User: How can a small helical protein grip a site where exposed hydrophobic side chains, mostly on strands, lie among arginines and acidic residues? The target is a SnoaL-like protein from Silicimonas algicola, possibly a single domain of it.

Target: MYETISSFLDDLSADMSYGDYAGVSERFFFPTIIFVVGRIIAVDTQEQLASIALAYGEELARAGMHGRRLKLNAVSLDREGRHVAHVTASYFDAAGDSLDESRFRYFLREVEGPLKIEMIEMIDLPSLLKDFGAPLLAIAR

Starting 69-residue minibinder: SERKRRIKDYKKAIKEAKKILKRYEKKVEEADDDDGEEAKKKKKQYEERAKNLKRNIKAIEELLEEEEQ

Model: It has to cover nonpolar surface while leaving charged groups with partners or water, and it approaches with two helices. All structures and binding outcomes here are computed from modelled interfaces, with none measured.

User: Take R55Q with I60Q. In helix 2, binder Arg55 pairs with target Glu118 but lies near Arg82 and Arg109, while Ile60 rests on Phe35 and Met119.

Model: Predicted binding is reduced, and no reliable pose emerges. A polar amide may suit the Phe35 patch poorly, though either substitution could be responsible.

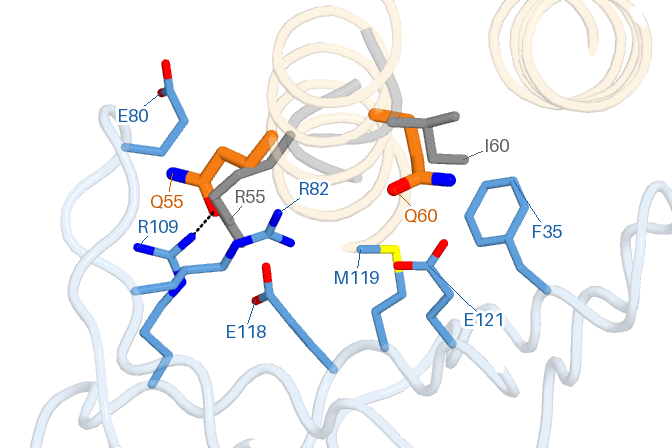
R55Q and I60Q near target Phe35, Glu118 and Met119, with old side chains gray, new ones orange and target residues blue. Here and below, any dashes link polar atoms that lie close in one sampled model; the description keeps to bonds found in a majority of the models.

User: What about R49M and R55L? Binder Arg49, also in helix 2, touches target Pro31 and forms a salt bridge with Asp44.

Model: Predicted binding is essentially unchanged, so the starting design remains the current lead. Met49 still touches both residues, and Leu55 keeps a backbone hydrogen bond to Arg82. Both arginines' salt bridges appear dispensable.

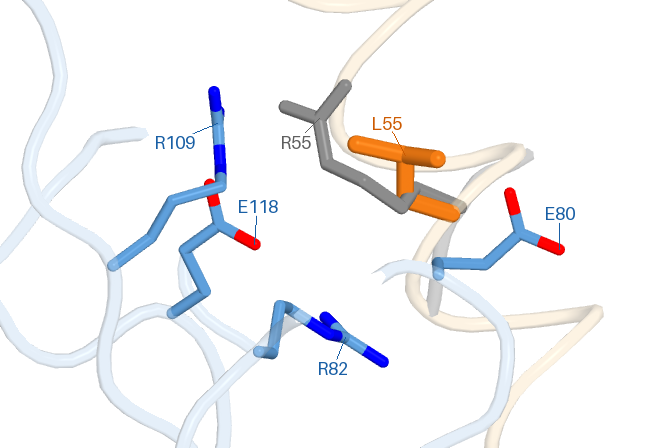
R55L beside target Arg82, Arg109 and Glu118.

User: And D9R with A13M? In helix 1, binder Asp9 meets target Phe35 and Gly38, and Ala13 meets Phe35 and Ile40.

Model: This is a poorer predicted binder, with an uncertain placement. Longer side chains may crowd a close approach to the target.

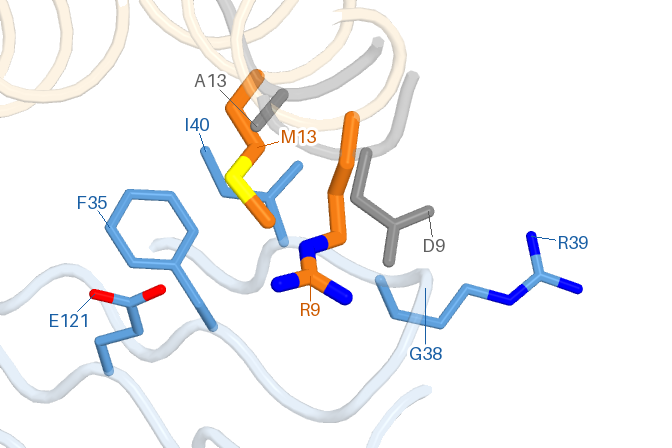
D9R and A13M near target Phe35, Gly38 and Ile40.

User: Suppose R49H, R55W and I60M replace the residues facing target Asp44, Glu118 and Phe35.

Model: Predicted binding stays about level, and nothing is carried forward. His49 touches target Phe30 and Pro31, Trp55 lies against Arg82 and Arg109, and Met60 adds Ile40 to its hydrophobic partners. Binder Asn56 loses its hydrogen bond to Arg82, so gains and losses may cancel.

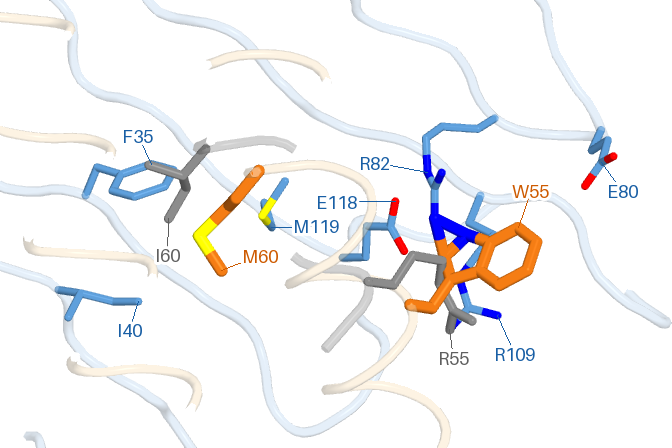
R55W and I60M among target Phe35, Ile40, Arg82, Arg109 and Met119.

User: How do E16D and E62P fare? Binder Glu16 hydrogen-bonds to the backbone of target Ile40, and Glu62 to that of Arg79, near Asp78 and Glu80.

Model: They are predicted to diminish binding, and the pose is unresolved. Proline lacks a backbone NH and may disrupt helix 2.

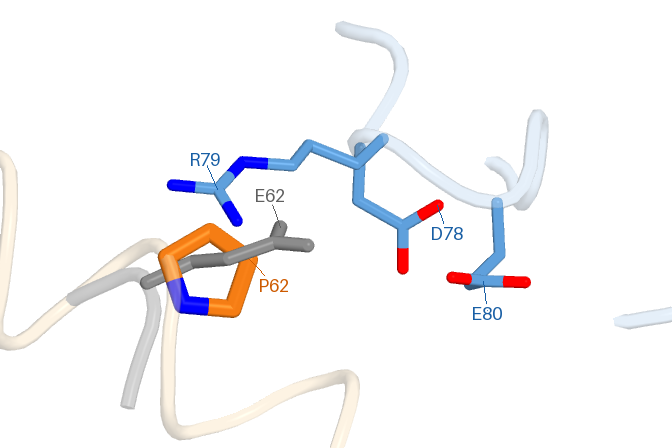
E62P by target Asp78, Arg79 and Glu80.

User: Consider K12N, R49I and R55A. Binder Lys12 grazes target Gly38 and Arg39, and the arginines pair with Asp44 and Glu118.

Model: Predicted binding is reduced, with no dependable structure to explain why. Both salt bridges were expendable earlier, so their loss alone is an unlikely cause.

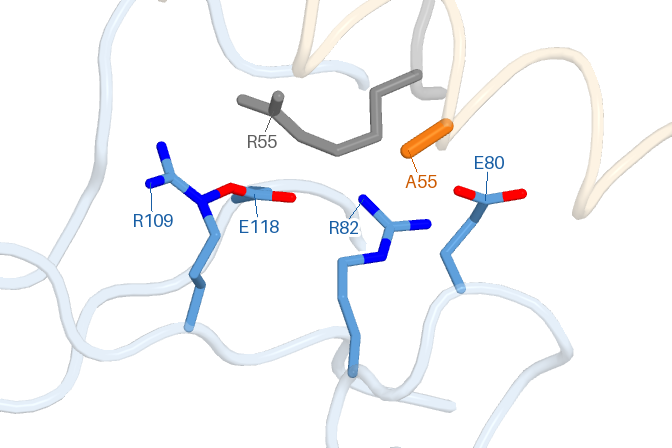
R55A near target Arg82, Arg109 and Glu118.

User: What of E2Y, E62D and L63H? Binder Glu2 has no stable partner, Glu62 touches target Arg79, and Leu63 skims Arg105, Phe107 and Glu121.

Model: The design leaves predicted binding much the same and is set aside. Tyr2 brushes target Arg103, Asp62 pairs with Arg79, and His63 touches Phe107 and hydrogen-bonds to Glu121. Binder Tyr24 loses packing against Pro31 and Asp44, perhaps offsetting those gains.

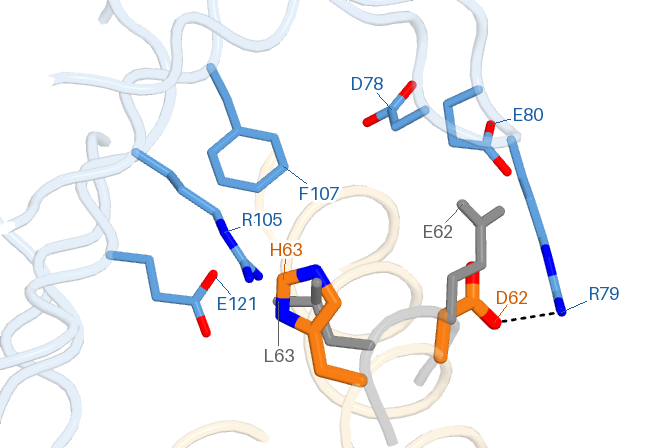
E62D and L63H near target Arg79, Phe107 and Glu121.

User: And R23K with N56S? Binder Arg23 makes no lasting contact. Asn56 touches target Ile33 and Met119 and hydrogen-bonds to Arg82 and the Glu118 backbone.

Model: Predicted binding is improved, making this the current lead. Lys23 stays free, Ser56 retains only Ile33, and binder Arg55 settles against Arg109. Asparagine's amide may have fitted this partly nonpolar spot badly despite its hydrogen bonds.

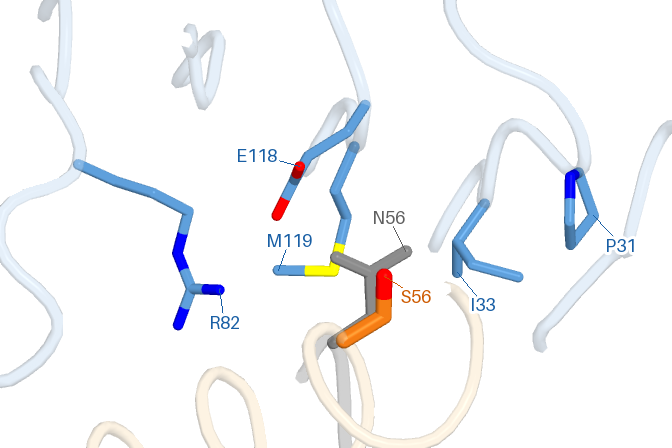
N56S beside target Ile33, Arg82, Glu118 and Met119.

User: What happens with R5E, E16D and N52Y? Binder Arg5 has no regular partner, Glu16 engages target Arg39 and Ile40, and Asn52 hydrogen-bonds to the Phe30 backbone.

Model: There is little change in predicted binding, so the current lead stands. Glu5 stays free, Asp16 only grazes Ile40, and Tyr52 lies on Phe29 and Pro31. Aromatic packing may compensate for lost polar contacts.

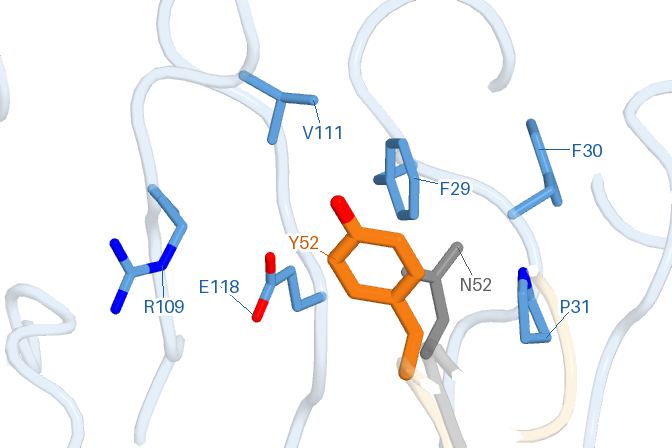
N52Y against target Phe29, Phe30 and Pro31.

User: How about A59L with E62N? Binder Ala59 scarcely reaches target Arg82 and Met119, and Glu62 touches Arg79 between Asp78 and Glu80.

Model: The pair is predicted to boost binding and joins the current lead. Leu59 packs against Arg82, Phe107 and Met119, while Asn62 stays on Arg79. Filling a gap and removing a negative charge near acids could both help.

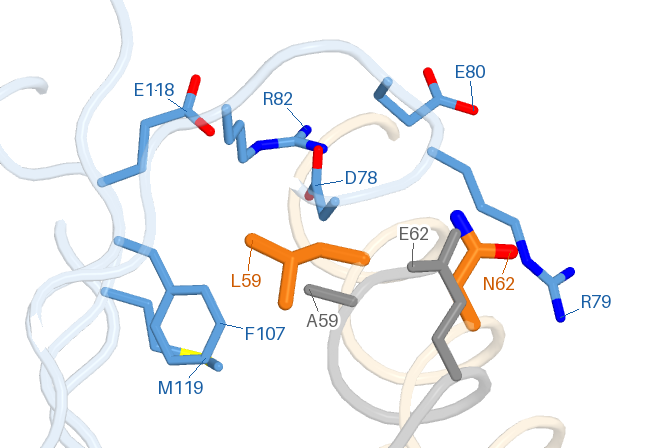
A59L and E62N near target Asp78, Arg79, Glu80, Phe107 and Met119.

User: Take E16W, R49Y and R55E. Binder Glu16, Arg49 and Arg55 form salt bridges with target Arg39, Asp44 and Glu118, respectively.

Model: This is a much poorer predicted binder. Trp16 moves from Ile40 to Ala42, which binder Ile20 no longer touches. Tyr49 meets Phe30, Pro31 and the Asp44 backbone, and Glu55 pairs with Arg82. Tryptophan's bulk or an acid near Glu118 might be costly, but the contacts do not settle it.

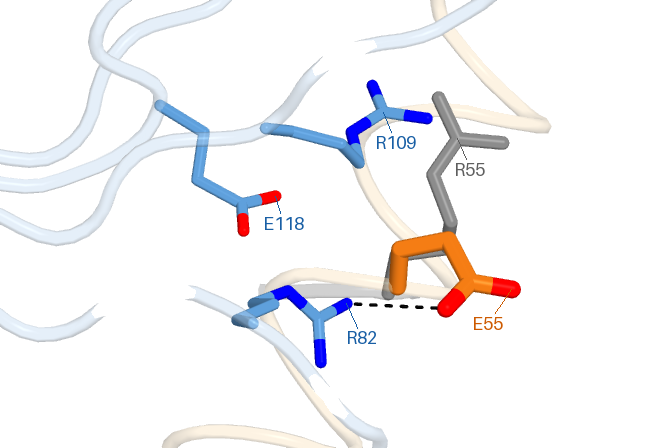
R55E among target Arg82, Arg109 and Glu118.

User: What about R5K and R49D? Binder Arg5 brushes target Ile123, and Arg49 contacts Pro31 and Asp44.

Model: Predicted binding is reduced. Lys5 grazes Val37, Asp49 keeps only Pro31, and binder Glu16 loses its salt bridge to Arg39. Since neutral residues were tolerated at 49, repulsion from Asp44 is a plausible cause.

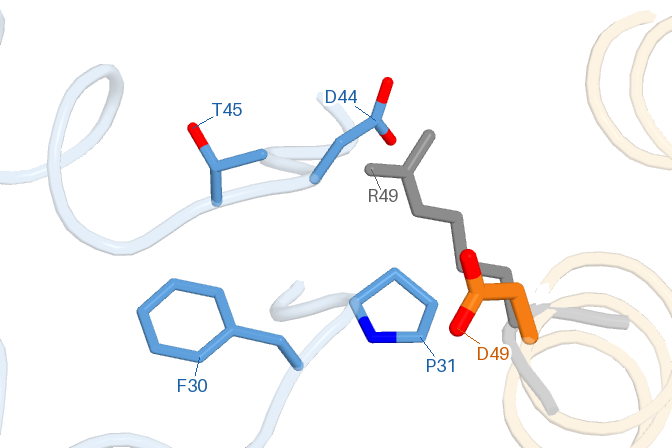
R49D near target Pro31 and Asp44.

User: And Y24H, R49A and S56L? Binder Tyr24 and Arg49 both contact target Pro31 and Asp44, while Ser56 now hardly reaches Ile33 and Glu118.

Model: The result is a better predicted binder and becomes the current lead. His24 and Ala49 give up Asp44, while Leu56 packs against Thr32, Ile33 and Met119. Leucine probably supplies nonpolar coverage without asparagine's amide, though its contribution is not isolated.

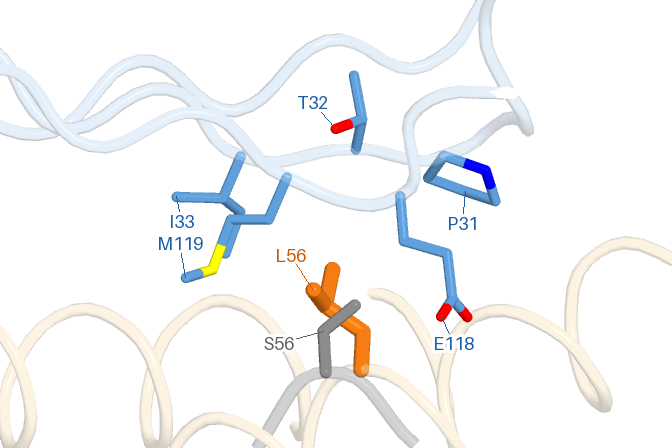
S56L against target Thr32, Ile33 and Met119.

User: Consider K12L, A13S and L59W. Binder Lys12 touches target Ile40, Ala13 touches Ile33, Phe35 and Ile40, and Leu59 touches Arg82, Phe107 and Met119.

Model: Predicted binding is sharply reduced, and the binder sits differently. Leu12 loses contact, Ser13 hydrogen-bonds to the Gly38 and Arg39 backbone, and Trp59 shifts to Phe35 and Glu121. Polarity at 13 or excess bulk at 59 may dislodge the original fit.

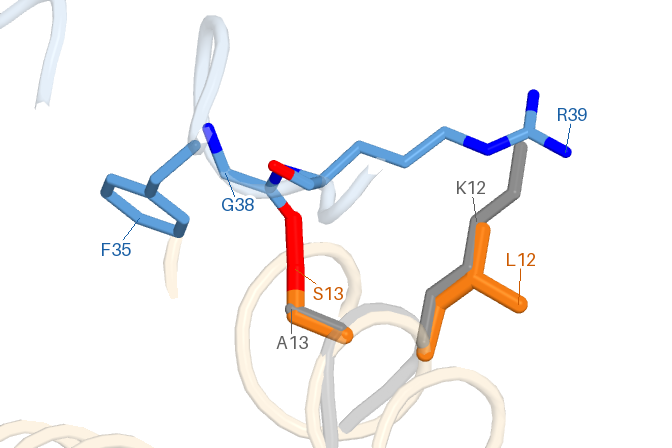
K12L and A13S near target Phe35, Gly38 and Arg39, with the old binder overlaid on the new pose.

User: How do E16I, N52Q and L53M fare? Binder Glu16 now rests on target Ile40, Asn52 packs and hydrogen-bonds at Phe30, and Leu53 touches Pro31.

Model: They are predicted to boost binding, and all enter the current lead. Ile16 and Met53 keep the same partners. Gln52 spans Phe29, Phe30 and Pro31 and hydrogen-bonds to Arg109 and Glu118. Its extra reach may help, as may a nonpolar neighbor for Ile40.

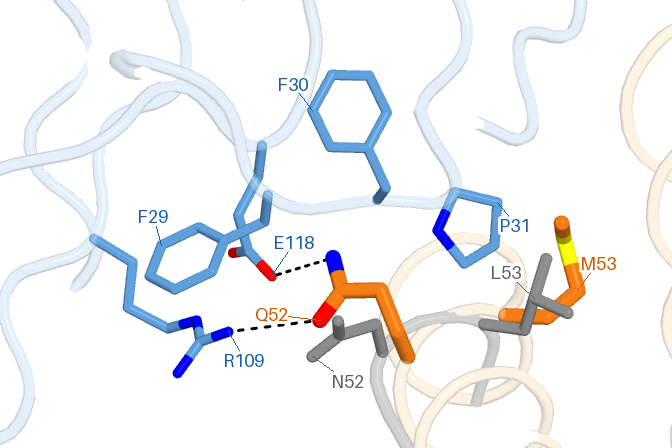
N52Q and L53M near target Phe29, Phe30, Pro31, Arg109 and Glu118.

User: What of Y10W, A13D and E65S? Binder Tyr10 packs on target Phe35 and hydrogen-bonds to Arg105 and Glu121, Ala13 touches Phe35 and Ile40, and Glu65 pairs with Arg79.

Model: Predicted binding is greatly reduced, in an altered pose. Trp10 only skims Gly38 and Ile40, Asp13 pairs with Arg39 and contacts Ile40, and Ser65 has no stable partner. Losing tyrosine's hydroxyl and bringing charge to a hydrophobic patch are both plausible causes.

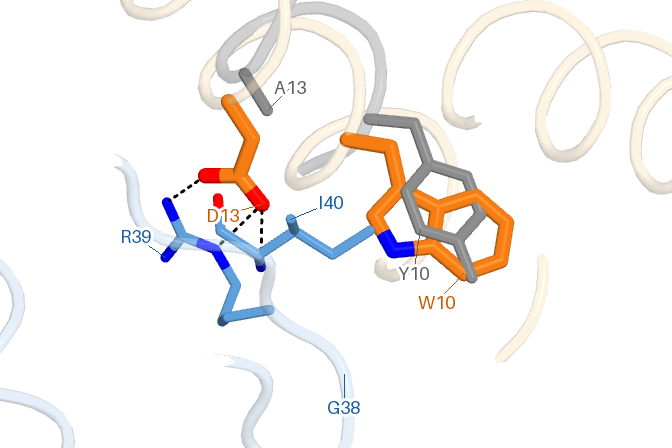
Y10W and A13D near target Gly38, Arg39 and Ile40, with the old binder overlaid on the new pose.

User: Which design is best overall?

Model: The one carrying E16I, R23K, Y24H, R49A, N52Q, L53M, N56L, A59L and E62N. It is a far better predicted binder than the start, with a confidently modelled interface.

Its sequence: SERKRRIKDYKKAIKIAKKILKKHEKKVEEADDDDGEEAKKKKKQYEEAAKQMKRLIKLIENLLEEEEQ

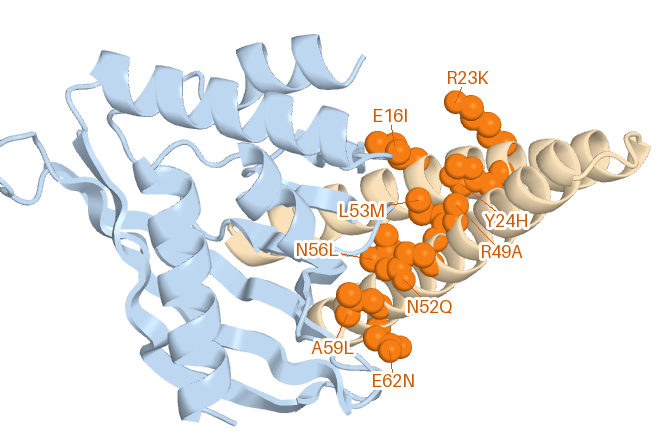
The final complex, with the target pale blue, the binder pale orange and side chains that differ from the start as orange spheres.

User: What does this target want from a binder?

Model: The predictions favor medium-sized hydrophobic side chains at binder positions 16, 56, 59 and 60, covering target Ile33, Phe35, Ile40, Phe107 and Met119. Helix 1 appears to need tiny Ala13 against Phe35 and Ile40, with Tyr10 bonding to Arg105 and Glu121. Around this patch they favor neutral amides, Gln52 by Arg109 and Glu118 and Asn62 by Arg79, while Glu65 and Glu66 pair with Arg79. The salt bridges from 49 and 55 seem optional.

The predictions disfavor larger or polar residues at 13, tryptophan at 10, 16 or 59, acids at 49 or 55, glutamine at 60 and proline within helix 2. Because substitutions came in groups, each of these preferences is an inference.